Fitting an antibody to a charged helical surface of BetI

A surface that mixes acidic, basic and nonpolar side chains poses a problem of placement: a binder must cover the nonpolar patches while finding partners for the polar groups it buries. The bacterial transcriptional regulator BetI presents such a surface on a set of helices and adjoining loops. All structures and outcomes here are computed, with each effect inferred by comparing modelled interfaces and none measured.

The target sequence is: MGRKNIKLIRKQELIQASITAIYRHGFADLTVNQIAQDAETSTGSIHYYFGGKEALLEATMRHLLSRLHDAAVSRLSGLSQPTERLEAVVLANFDETFMSIETCRVWTQFWAYAPYHQGLSRLQKLNKARVRSNLAAELKQLFPEQSVNAMVGAVQAFMDGVWVQAAQSQHEPDLVHIQERAREFLAHSLSLRAITAE

The starting antibody Fv is: VH: DVQLQESGPSLVKPSQTLSLTCSVTGDSVTSRAWSWIRKFPGNRLEYMGYVNKYDIILYNPSLKSRISITRDTSKNQYYLDLNSVTTEDTATYYCANTMGTYWGQGTLVTVSA VL: DIVLTQSPATLSVTPGNSVSLSCRASQSVFEDLHWYQQKSHESPRLLIKFATKLVSGIPSRFSGSGSGTDFTLSINSVETEDFGMYFCQQGFDADRTFGGGTKLEIK

Antibody residues are marked HC (heavy chain) or LC (light chain), and unmarked residues belong to the target. Numbering is sequential along each chain. Each mutant is made from the running best, initially the starting design.

1. LC Phe30 to Tyr is combined with LC Asp93 to Ile. The phenylalanine, in CDR-L1, rests against Gly44 and Tyr48. The aspartate, in CDR-L3, forms a salt bridge with Arg3, touches Ile6 and hydrogen bonds to Tyr49. Following these substitutions, the antibody is predicted to bind far less tightly. LC Tyr30 keeps only Gly44, LC Ile93 merely grazes Arg3, and LC Asp95 leaves Ile6. Lost aromatic packing and lost polar contacts are both plausible causes, and this mutant cannot separate them.

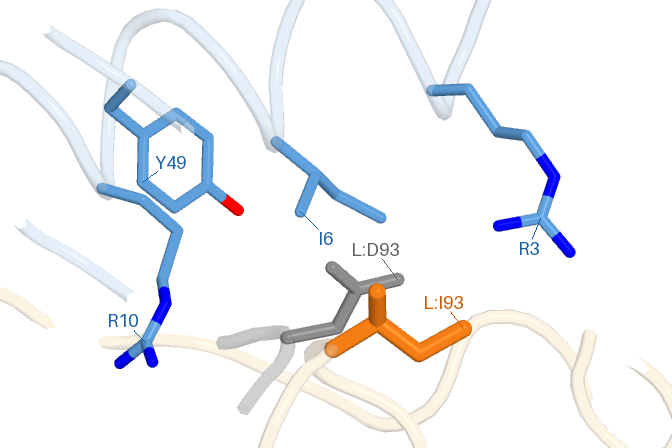
LC Asp93 to Ile, with the old side chain in gray, the new one in orange, and target residues Arg3, Ile6, Arg10 and Tyr49 in blue. Each close-up shows one of several predicted models, with close polar atoms joined by dashes; the discussion ignores those that don't recur across predictions.

2. LC Phe92 to Tyr adds a hydroxyl to a CDR-L3 ring that lies against Ser45 and Tyr48, while its backbone hydrogen bonds to Arg10. Set against the running best, the variant binds more weakly in the model. Tyrosine keeps all these contacts, though neighboring LC Asp93 loses Ile6 and Tyr49. The hydroxyl finds no partner on the target and may be awkward to accommodate.

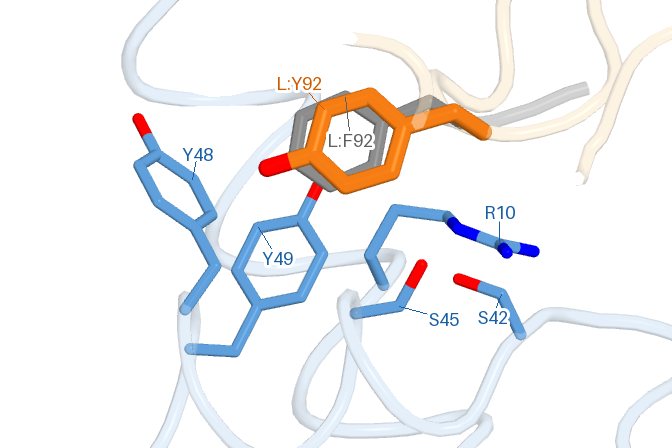
LC Phe92 to Tyr, shown with Arg10, Ser45, Tyr48 and Tyr49.

3. LC Asp32 to Arg reverses a charge in CDR-L1. The aspartate fits against Thr41 and Ser42, hydrogen bonding to both, including the Ser42 backbone. Under this substitution, predicted affinity moves sharply downward. Arginine hydrogen bonds to Thr41 and Ser45 but gives up Ser42 and brings its positive charge close to Arg10. Several heavy-chain hydrogen bonds appear, while LC Phe30 loses Gly44 and LC Phe92 loses Ser45. Repulsion and extra bulk probably disturb a site suited to a short hydrogen-bond acceptor.

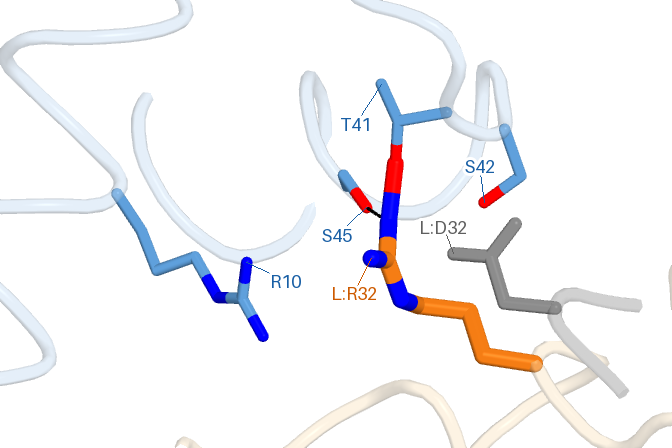
LC Asp32 to Arg, shown with Arg10, Thr41, Ser42 and Ser45.

4. HC Ala33 to Gly is paired with HC Tyr54 to His. The alanine, in CDR-H1, only brushes Glu40, and the tyrosine, in CDR-H2, leans on Gln16. The variant is expected to bind more strongly than the running best, and both substitutions are carried forward. The glycine backbone hydrogen bonds to Glu40. Histidine keeps Gln16, adds packing against Thr20, and hydrogen bonds to Thr20 and Asp38. HC Lys53 also reaches Asp38 and the LC Asp93 backbone bonds to Arg10, although HC Asn52 loses its bond to Glu13. The new polar contacts plausibly explain the gain, but neither substitution can be credited alone.

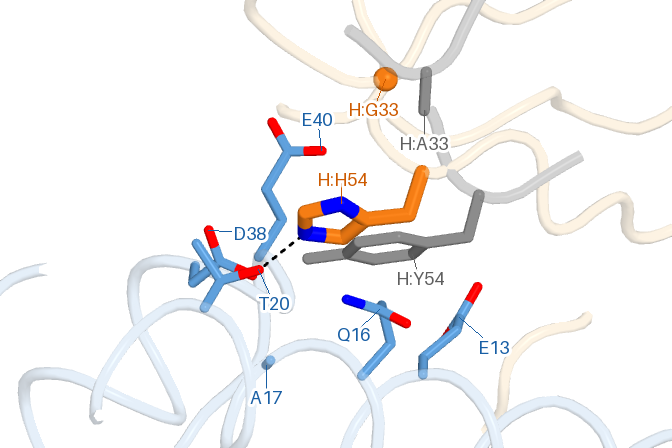
HC Ala33 to Gly and HC Tyr54 to His, shown with Gln16, Thr20, Asp38 and Glu40.

5. LC Phe92 to Leu replaces the ring lying against Ser45 and Tyr48 with a branched aliphatic group. For this variant, computed affinity stays about level, and phenylalanine is retained. Leucine preserves the packing and the backbone bond to Arg10 and adds a backbone bond to Tyr49, while LC Asp93 loses Ile6, Arg10 and Tyr49. Taken with the tyrosine mutant, this suggests that the position needs a nonpolar group but not necessarily a ring.

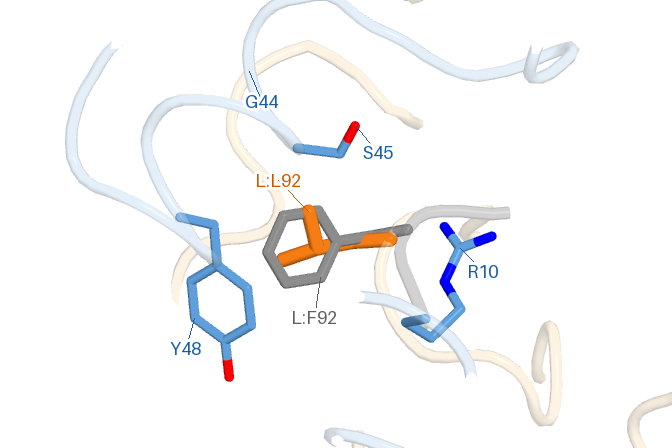
LC Phe92 to Leu, shown with Arg10, Gly44, Ser45 and Tyr48.

6. LC Asp93 to Gln removes the charge from the residue that pairs with Arg3 and contacts Ile6, Arg10 and Tyr49. Predicted binding, given this substitution, is essentially unchanged, so aspartate stays. Glutamine keeps only the backbone hydrogen bond to Arg10. The aspartate's side-chain contacts therefore seem dispensable, at least when another polar residue takes its place.

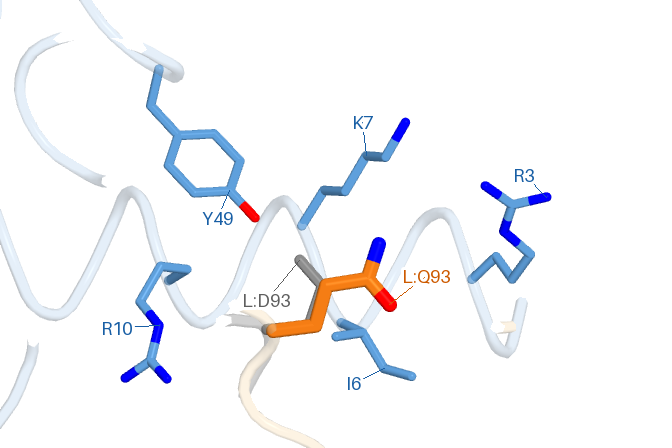
LC Asp93 to Gln, shown with Arg3, Ile6, Arg10 and Tyr49.

7. HC Met99 to His alters a CDR-H3 residue that packs against Glu40. Following this substitution, the antibody is expected to bind less tightly. Histidine still touches Glu40 but makes no hydrogen bond to it. Elsewhere, gains at Met1, Ile6 and Arg10 accompany the loss of several LC Asp93 contacts. These shifts offer no clear explanation, although flexible methionine may fit better than a rigid polar ring.

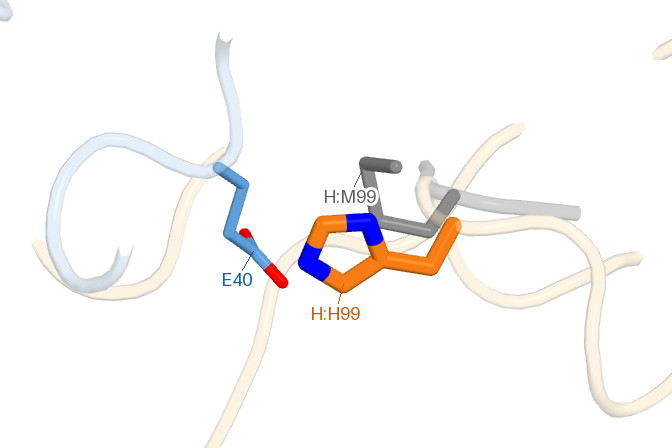
HC Met99 to His, shown with Glu40.

8. LC Asp32 to Glu and LC Gly91 to Glu are introduced together. The aspartate holds Thr41 and Ser42, and the glycine, in CDR-L3, hydrogen bonds to Arg10 through its backbone. The variant is predicted to bind far more weakly than the running best. The model cannot place it reliably on the target, so no new contacts can be described. Enlarging both residues may crowd the interface, but either substitution could be responsible.

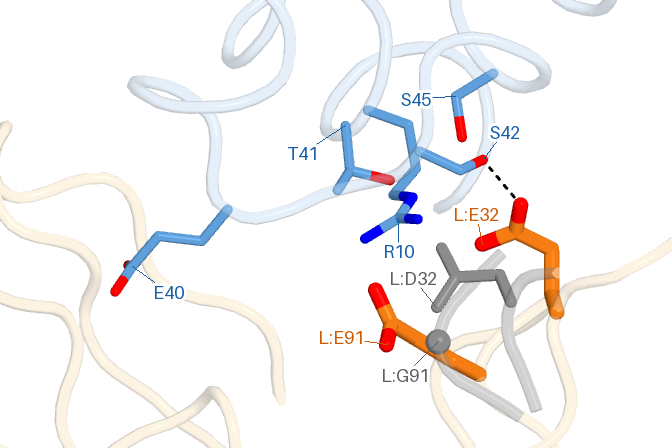
LC Asp32 to Glu and LC Gly91 to Glu, shown with Arg10, Thr41, Ser42 and Ser45.

9. LC Asp95 to Val puts a nonpolar side chain in place of a CDR-L3 aspartate that touches Ile6 and, in the running best, forms a salt bridge with Arg3. Under this substitution, modelled affinity scarcely moves, and the running best stands. Valine keeps Ile6 and forfeits the salt bridge, while LC Asp93 loses Ile6 and Tyr49. The charge appears unnecessary here, perhaps because LC Asp1 and LC Asp93 also pair with Arg3.

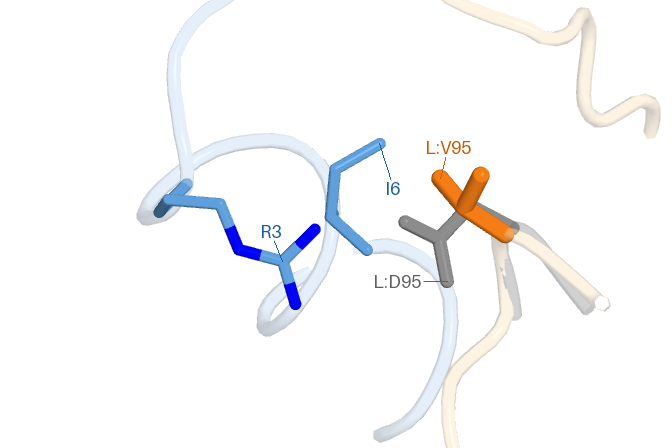
LC Asp95 to Val, shown with Arg3 and Ile6.

10. HC Tyr50 to Glu changes a CDR-H2 residue that both packs against Glu13 and hydrogen bonds to it. The variant is predicted to bind much less strongly than the running best. Both interactions disappear, the new carboxylate sits near that of Glu13, and LC Asp93 again loses Ile6 and Tyr49. Exchanging a hydrogen-bond donor for a repelling charge is the likely cause.

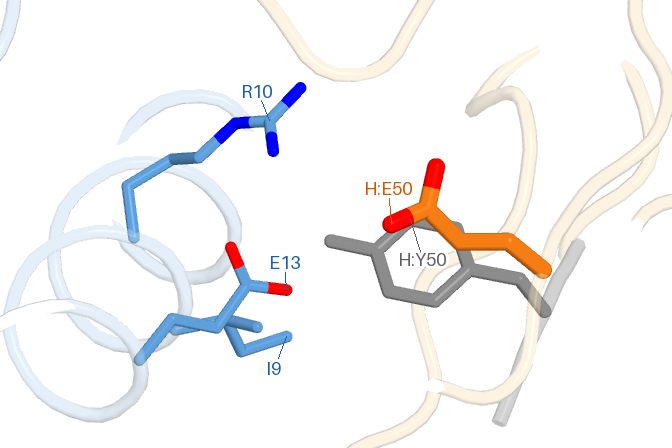
HC Tyr50 to Glu, shown with Ile9, Arg10 and Glu13.

11. LC Ala94 to Glu enlarges a CDR-L3 residue that lies at the edge of contact with Ile6, Ile9 and Arg10. For this variant, predicted affinity falls. Glutamate packs against Ile6 and forms no salt bridge with Arg10. HC Tyr50 and HC Leu58 gain contacts with Arg10, but HC His54 loses its bond to Thr20, LC Asp1 its bridge to Arg3, and LC Asp32 its bond to the Ser42 backbone. An unpaired charge beside nonpolar residues may be costly and may shift the whole fit.

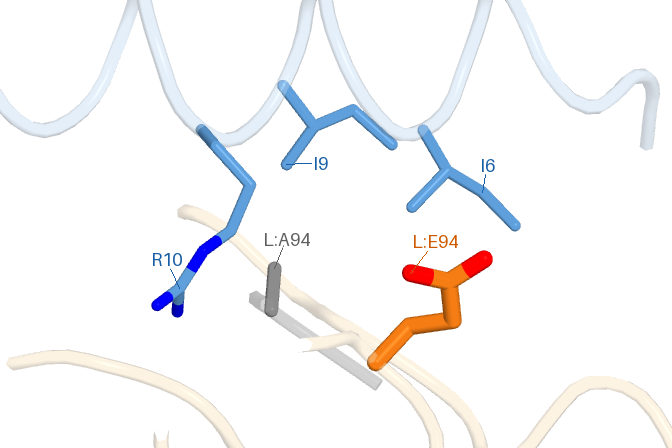
LC Ala94 to Glu, shown with Ile6, Ile9 and Arg10.

12. LC Asp95 to Asn turns the carboxylate beside Arg3 and Ile6 into an amide of similar size. Computed binding, given this substitution, rises, and the mutant becomes the running best. Asparagine keeps Ile6 without the salt bridge, and LC Ala94 now packs against Arg10. Charge removal alone does not explain the gain, since valine gave none. A small neutral polar residue may seat the loop better. LC Asp93 loses Ile6 and Tyr49 here too, so those losses are a poor guide to the outcome.

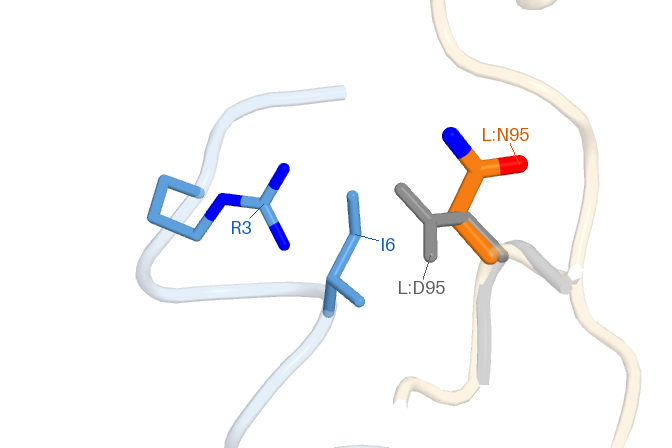
LC Asp95 to Asn, shown with Arg3 and Ile6.

13. HC Leu58 to Ala is combined with LC Asp93 to Glu. The leucine, in CDR-H2, touches Ile9, while the aspartate pairs with Arg3 and bonds to Arg10 through its backbone. Following these substitutions, the antibody is expected to bind about as tightly as the running best, and neither is kept. Alanine still reaches Ile9, and glutamate preserves both polar interactions while adding Ile6. LC Glu31 loses Ser42 and LC Ala94 loses Arg10. Either both substitutions matter little or their effects cancel.

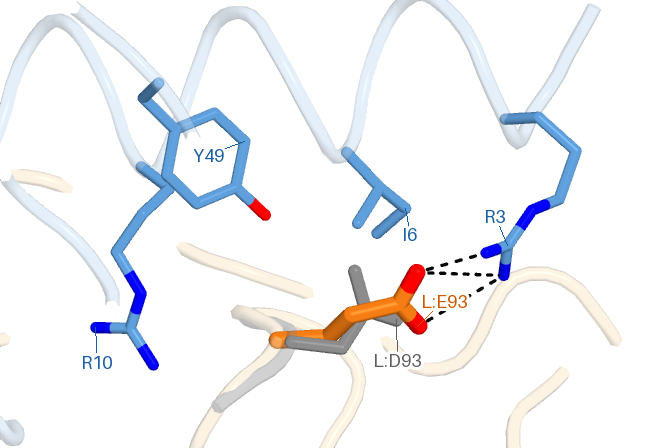
LC Asp93 to Glu, shown with Arg3, Ile6, Arg10 and Tyr49.

14. HC Leu58 to Ala, on its own, shortens the side chain that touches Ile9. In the model, the variant and the running best bind about equally, so leucine remains. Alanine maintains the Ile9 contact, and LC Ala94 again loses Arg10. Leucine's extra bulk apparently contributes little, which implies that glutamate at LC 93 also had little effect in the preceding mutant.

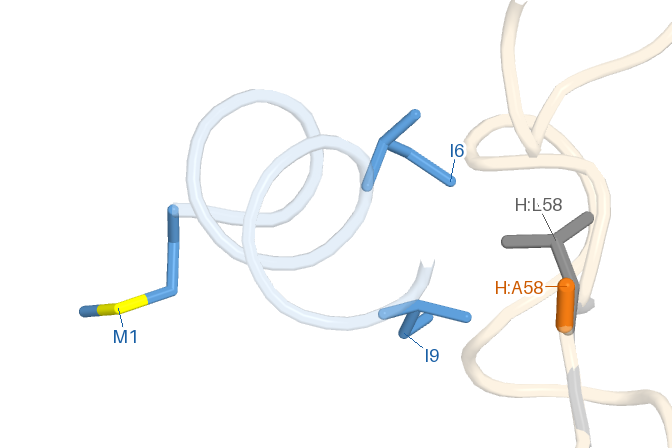
HC Leu58 to Ala, shown with Met1, Ile6 and Ile9.

The best design overall is mutant 12, which carries HC Ala33 to Gly, HC Tyr54 to His and LC Asp95 to Asn. Its interface is modelled with confidence, and it is predicted to bind more tightly than the starting design.

Its sequence is: VH: DVQLQESGPSLVKPSQTLSLTCSVTGDSVTSRGWSWIRKFPGNRLEYMGYVNKHDIILYNPSLKSRISITRDTSKNQYYLDLNSVTTEDTATYYCANTMGTYWGQGTLVTVSA VL: DIVLTQSPATLSVTPGNSVSLSCRASQSVFEDLHWYQQKSHESPRLLIKFATKLVSGIPSRFSGSGSGTDFTLSINSVETEDFGMYFCQQGFDANRTFGGGTKLEIK

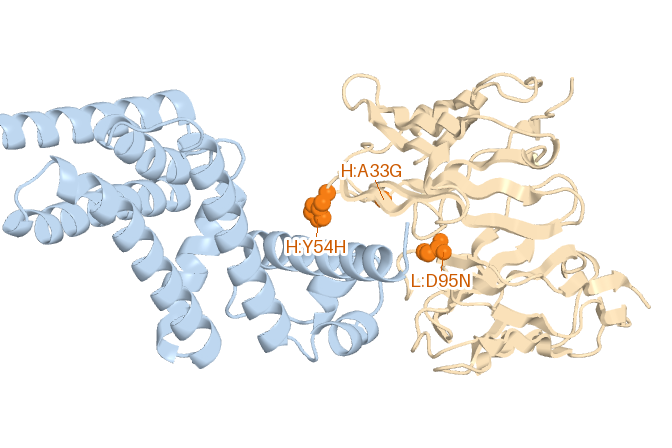
The final complex, with the target in pale blue, the antibody in pale orange and the side chains that differ from the start as orange spheres.

For this target, the predictions favor a heavy chain that offers hydrogen-bond donors to the acidic residues: HC Tyr50 to Glu13 and, supported only as a pair, HC His54 to Asp38 and Thr20 and the HC Gly33 backbone to Glu40. Methionine is preferred to histidine at HC 99, while HC 58 tolerates a smaller side chain.

On the light chain, they favor a short aspartate at LC 32 for Thr41 and Ser42, and phenylalanine or leucine at LC 92 against Ser45 and Tyr48. The CDR-L3 backbone holds Arg10, with alanine preferred to glutamate at LC 94 and asparagine the best residue tried at LC 95. LC 93 accepts aspartate, glutamate or glutamine. LC Phe30 and LC Gly91 are prudently kept, although each was changed only alongside another residue. The features to avoid are an acid facing Glu13, a long basic side chain at LC 32 near Arg10, an added hydroxyl at LC 92, and glutamates at LC 32 and LC 91 together.